Interviewer: One tyrosine in a loop of our target, a nuclear transport factor 2 family protein from Bacillota, lies against successive turns of a 65-residue minibinder's first helix.

The target sequence is MVLKVGRSCITSNQTNLNDEKEVASPYMSEDKQKILAVYHRIDDAMVNKDTETLDYILDDNYVSVHMTGYQQSKQEWLEQIENEEMRYFKTMPQKTTITIDDNIAILICETKIDARIYGFRNTWSMKINMYFEKRGINWYPVNASASSNN

The binder starts as MSEKEKQMLKVRLQYAVAFLEEKISDLQKWVKEGKEEGFLEEAREDEALIEIAKGMKNATIPLIN

Modelled complex:
């Protein structure tokens, strides 16, 4: 009976989504601010099933690698967002670092994602590696990979 | 079944295993906390659920290959 309260407390701790989000800092370089803004737009579009925005942001040859190792094309990912095989409810970035070398950048984000993936709803702890290319003054995501961060 | 369909089945089973692993981890934490707090009957029930979840995981893994 009291353990049921303990489970509720544990569940409440797991659902405490007030964990710090990465926010652009005035001391961050302009390029890093742009990259971080693109990453946040991707997270927001995922949660809102806004595949039009994702299609606009992502490179035409964008590939994402699941934590399982499965390589997923842009088209397949957007289709699975639309048909809710991959349904995102909330993203909770914990730690984000951005490294830039000329026109190439890598964003590494330790994050928690509340999502139903192929029928399994869970708060997935992940580490996302996302590569960007600079084209003109804008940064475009060209691929990403995820790994379990448990 | 096409190669893509086989790959997707494998991916779905891998997510099932990942889900079960996380639930086992949660239950193990609750068992530890329950024992420390003196909730021995509740901890025993959670231990039984762990064995059930391990059984499900063990049955799922061979289907991936």

How should we read the comparisons?

Designer: Every structure and binding effect here is computed, so however believable, none is a measurement. That tyrosine is the target's Y118. All mutations are in the binder, and each mutant is built on the current lead and compared with it.

Interviewer: What does Y15->W do?

Designer: It is predicted to bind more tightly and becomes the current lead. On the first helix, Y15 hydrogen-bonds to target H66 and lies among M67, T68, I117, Y118, F120 and W124. Tryptophan leaves F120, rests against H66 and hydrogen-bonds to T68. The larger ring may fill this mostly hydrophobic pocket better, though the pose also shifts, bringing binder F19 and E22 against target W124.

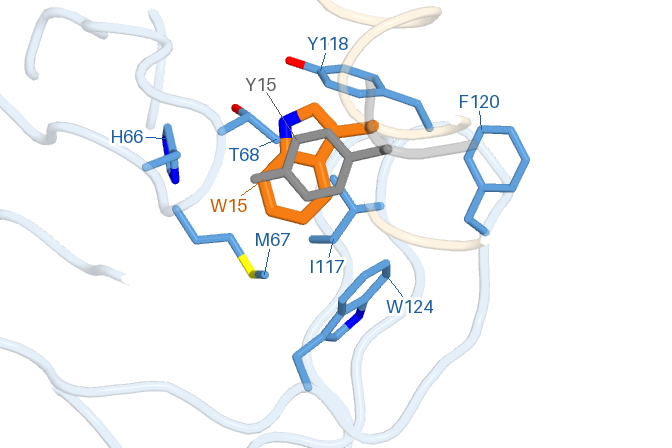
Y15->W, with the old side chain gray, the new one orange, and target residues including H66, T68 and Y118 blue. Dashes in these pictures mark polar contacts in a single prediction; the text follows the consensus of the predictions, so the two can differ.

Interviewer: And F19->M?

Designer: Computed binding goes down sharply. One turn beyond W15, either side chain touches the target's strand residues F120, N122 and W124. I infer that a flat, rigid ring suits those aromatic neighbours better than a flexible chain.

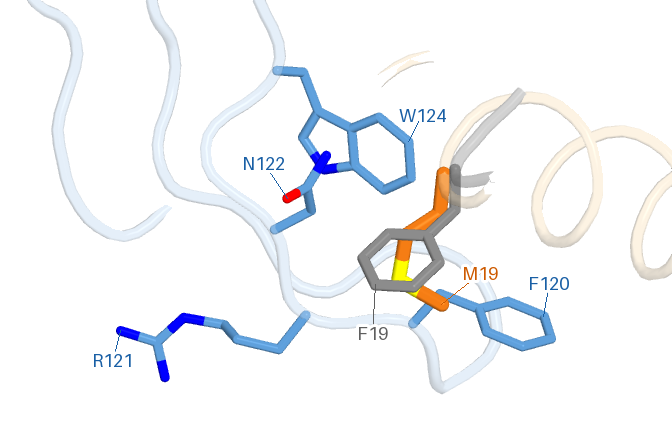
F19->M beside target F120, N122 and W124, with the old binder overlaid on the new pose.

Interviewer: What about R12->K/E22->D/D26->N?

Designer: This mutant outperforms the current lead in silico and replaces it. Lysine keeps the salt bridge to target E85. The shorter D22 leaves target W124 and hydrogen-bonds to N122 as well as N150, while binder N26 has no lasting partner. Binder W15 also switches its hydrogen bond to target H66 and reaches M126. No single mutation can take the credit.

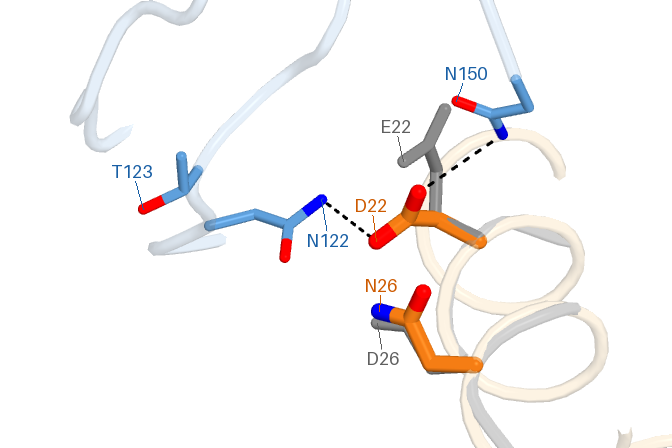
E22->D/D26->N near target N122, T123 and N150, with the old binder overlaid on the new pose.

Interviewer: How does F39->S fare?

Designer: Computed binding is essentially unchanged, so F39 stays. In this binder loop, neither phenylalanine nor serine holds on to the target, which probably explains why such different side chains are interchangeable.

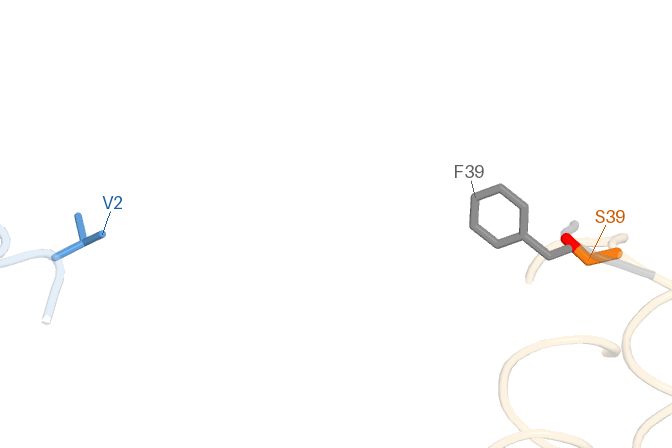
F39->S shown with target V2.

Interviewer: And D46->E, on the second helix?

Designer: It is predicted to bind about as tightly, and D46 is retained. Aspartate forms salt bridges with target K4 and R7. Glutamate keeps only R7, and binder W30 slips off that arginine. Preserving the negative charge may be enough here.

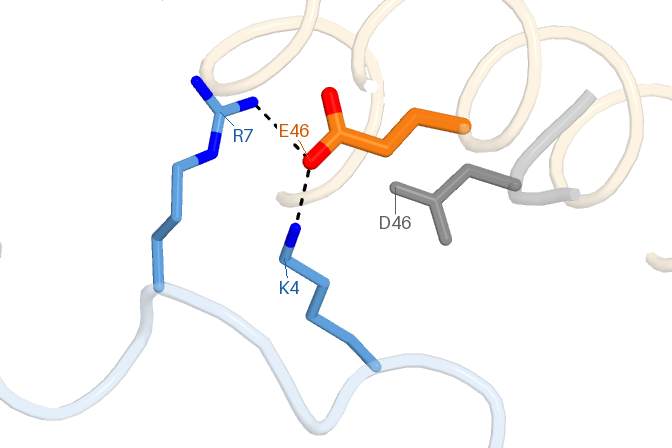
D46->E beside target K4 and R7.

Interviewer: What happens with W15->F?

Designer: The mutant is predicted to bind far more weakly. Phenylalanine occupies the same pocket but lacks the ring NH that bonds to target H66, and it misses M126. Binder V11 also loses target Y118, and binder F19 loses target W124, suggesting that tryptophan helps seat the surrounding helix.

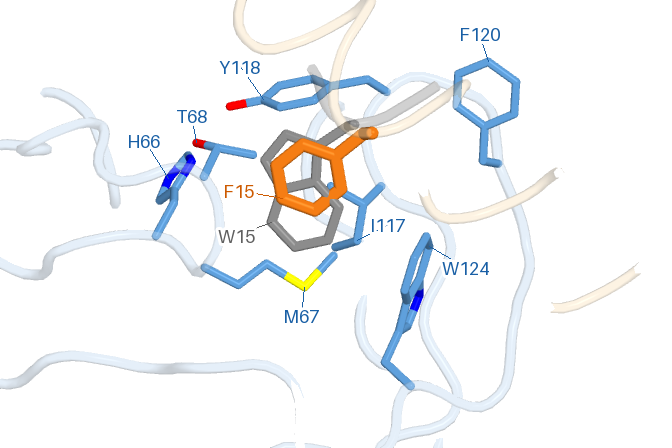
W15->F among target residues including H66, I117, Y118 and W124.

Interviewer: And the combination W15->F/A53->L/I64->M?

Designer: It underperforms in silico. F15 again lacks the bond to target H66, and here it loses M67, W124 and M126. Positions 53 and 64, on the binder's second helix, have no stable contact before or after, so the contacts don't explain why the drop is smaller than with W15->F alone.

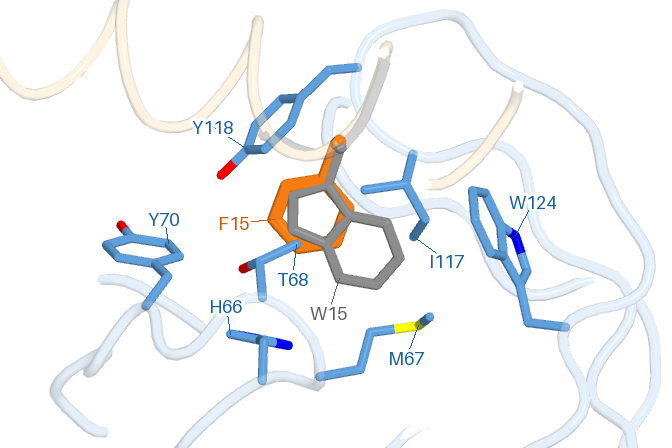
W15->F with target residues including H66, M67, Y70 and W124.

Interviewer: What does A16->I give?

Designer: Computed binding goes down. Both residues lie against target F120, and a new hydrogen bond from binder N26 to target N150 doesn't compensate. Branched isoleucine may be too bulky for this close approach, and it is also less comfortable in a helix than alanine.

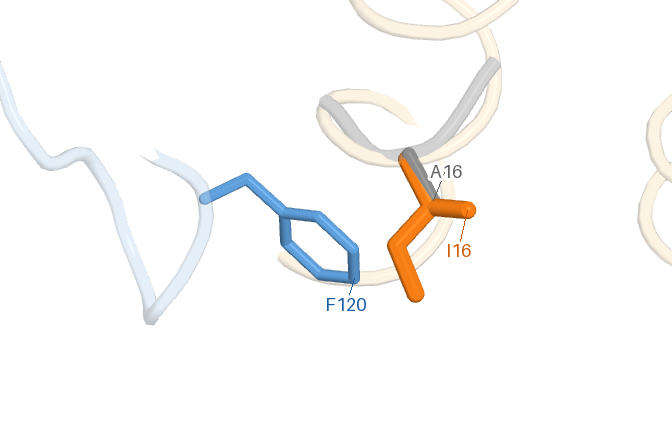
A16->I next to target F120.

Interviewer: How about V11->M/W15->N/A18->M?

Designer: That underperforms by a wide margin in silico. M11 adds target H66 and T68 to its neighbours, and M18 settles against target M67. N15 hydrogen-bonds to the backbone of target I117, but touches only I117 and Y118. Leaving a small polar residue in that pocket is the likeliest cost, although the mutations aren't separated.

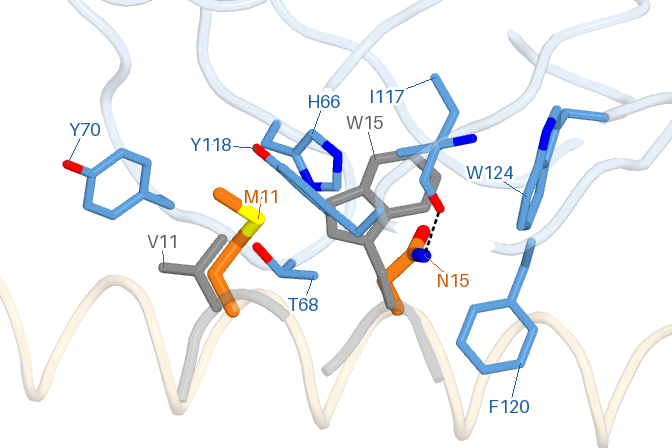
W15->N/V11->M with target residues including H66, Y70, I117 and Y118.

Interviewer: And K12->R/D22->E/N26->I?

Designer: Computed binding goes down steeply. Arginine still pairs with target E85, and I26 finds no regular partner. E22 keeps target N150 but trades the N122 hydrogen bond for contact with W124. Binder W15 moves its hydrogen bond back to target T68 and loses M126. Restoring the longer side chains at 12 and 22 may unsettle the tryptophan, but isoleucine could contribute too.

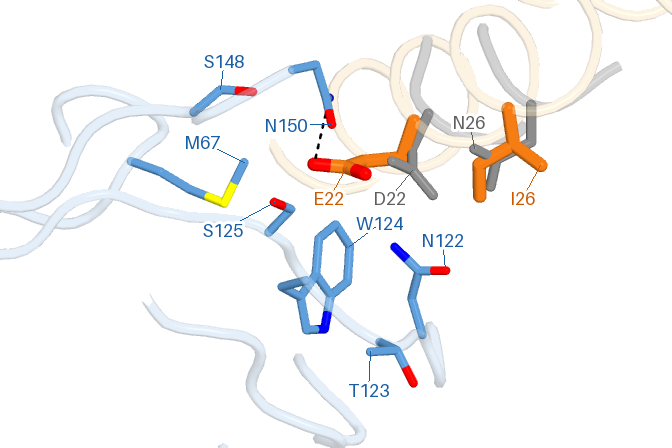
D22->E/N26->I near target residues including N122, W124 and N150.

Interviewer: What comes of K12->E/Q14->L/D22->A?

Designer: It is predicted to bind much more weakly. E12 still touches target Y118, but the salt bridge is gone, and its charge probably repels target E85. Alanine cannot make D22's hydrogen bonds, while L14 stays against target T68. Binder W15 also loses its bond to target H66 and its contact with M126. Any of these losses could matter.

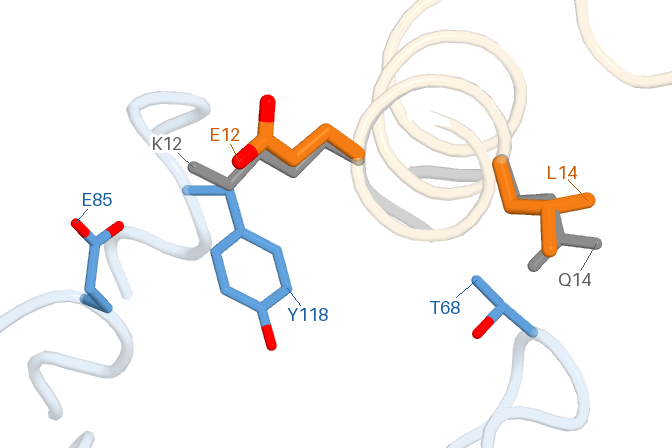
K12->E/Q14->L beside target T68, E85 and Y118.

Interviewer: And K12->I/W15->I/A18->M?

Designer: In silico, it underperforms the current lead. I12 keeps target Y118 but cannot pair with E85. I15 picks up target F120 while letting go of H66, M67, T68 and M126, and M18 leans on target M67 and W124. The added hydrophobic contact apparently falls short of replacing the charge and the large ring together.

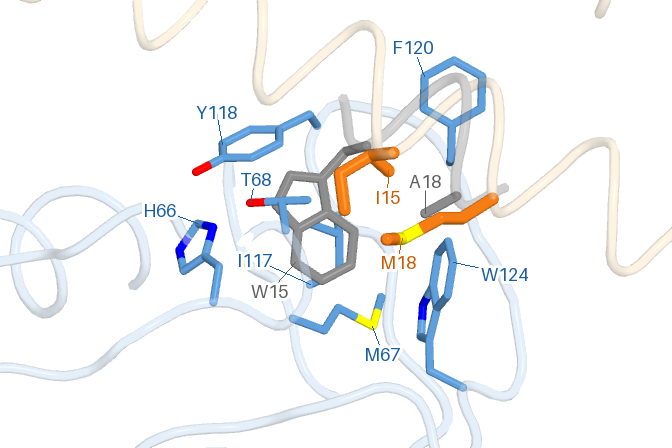
W15->I/A18->M among target residues including M67, I117, F120 and W124.

Interviewer: What is the result for Q14->F?

Designer: The mutant is predicted to bind more weakly. Glutamine rests on target T68, and phenylalanine reaches M67 as well. However, binder W15 loses target H66 altogether, and binder V11 comes off target Y118. A bulky ring next to the tryptophan may disturb more than it adds.

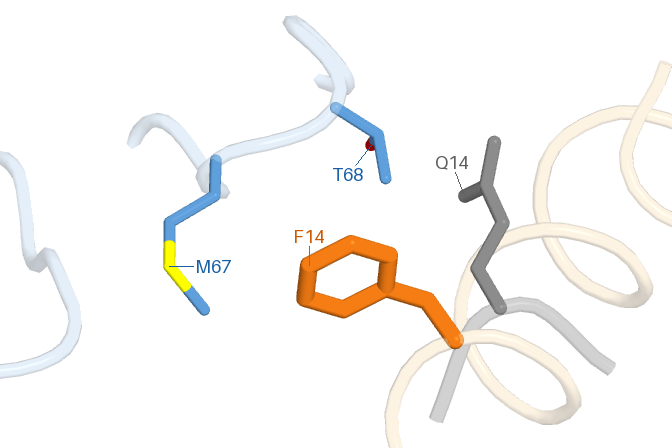
Q14->F alongside target M67 and T68.

Interviewer: How does F19->M behave on the current lead?

Designer: Computed binding goes down here too, though less severely. Methionine again retains target F120, N122 and W124, so the list of neighbours offers no explanation. A loss in both backgrounds supports a preference for the aromatic ring.

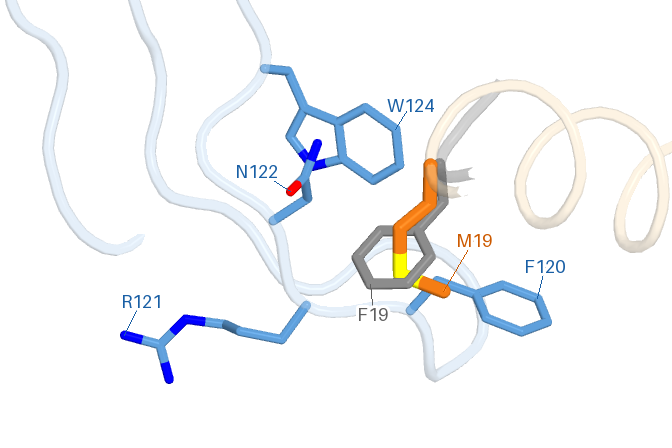
F19->M against target F120, R121, N122 and W124.

Interviewer: And K12->R/F19->R/W30->R?

Designer: This one underperforms heavily in silico. R12 preserves lysine's contacts. R19 adds a hydrogen bond to the backbone of target R121, but puts a charge on an aromatic patch. R30 loses target R7, perhaps through repulsion. Binder D46 also loses its salt bridge to that arginine, and binder K23 its bond to target N122, so the cost may be shared.

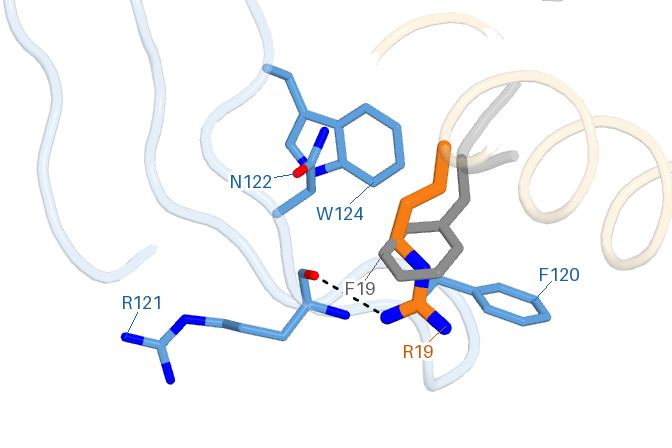
F19->R beside target F120, R121, N122 and W124.

Interviewer: What about D22->S?

Designer: Computed binding goes up, making this the current lead. Serine keeps the hydrogen bond to target N122 and gives up the one to N150, which binder S25 now touches. A small, neutral hydroxyl may serve this spot without the cost of stripping water from a charged carboxylate.

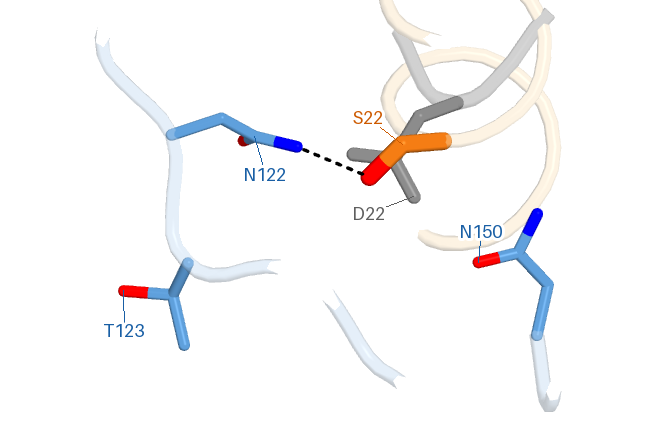
D22->S near target N122, T123 and N150.

Interviewer: And Q7->F/W30->F/E42->D?

Designer: It is predicted to bind more weakly. F7 rests on target Y70, which glutamine only grazes. F30 loses tryptophan's faint contact with target R7 and T11, and binder position 42 stays disengaged. Binder W15 also loses target M126, which may matter, but the cause isn't isolated.

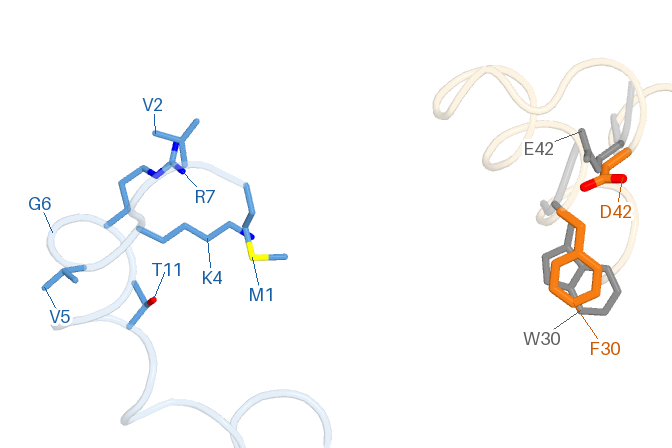
W30->F/E42->D with target residues including V2, K4, R7 and T11.

Interviewer: Which design comes out best overall?

Designer: The one carrying R12->K/Y15->W/E22->S/D26->N. It is predicted to bind far more tightly than the start, with a confidently modelled interface.

Its sequence is MSEKEKQMLKVKLQWAVAFLESKISNLQKWVKEGKEEGFLEEAREDEALIEIAKGMKNATIPLIN

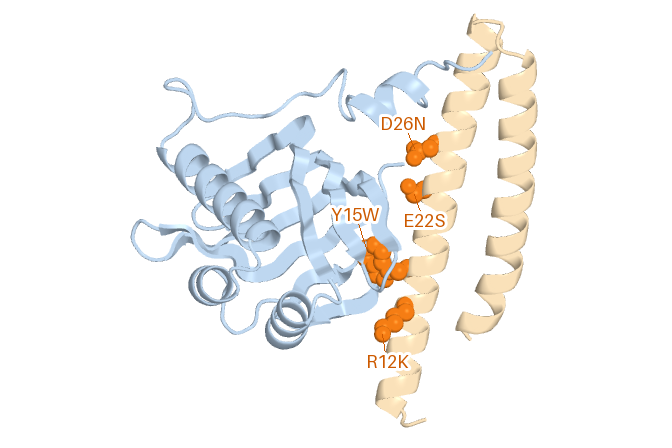
The whole final complex, with the target pale blue, the binder pale orange, and side chains that differ from the start as orange spheres.

Interviewer: So what does this target want from a binder?

Designer: The predictions favor a first helix anchored by tryptophan at 15, which hydrogen-bonds to target H66 and spans the pocket from M67 and T68 to Y118, W124 and M126. They favor phenylalanine at 19 against target F120 and W124, with a small alanine at 16 beside F120. Binder M8 and V11 cover target Y118, although neither is varied alone.

Around that core, they favor a positive residue at 12, here lysine, facing target E85, and a small polar one at 22, best as serine, joining binder K23 at target N122. On the second helix, either acidic residue at 46 can pair with target R7.

They disfavor smaller residues at 15, methionine at 19, an aromatic ring at 14 and branched bulk at 16. A negative charge at 12 and arginine at 19 also look worth avoiding, though that evidence comes only from combined mutations.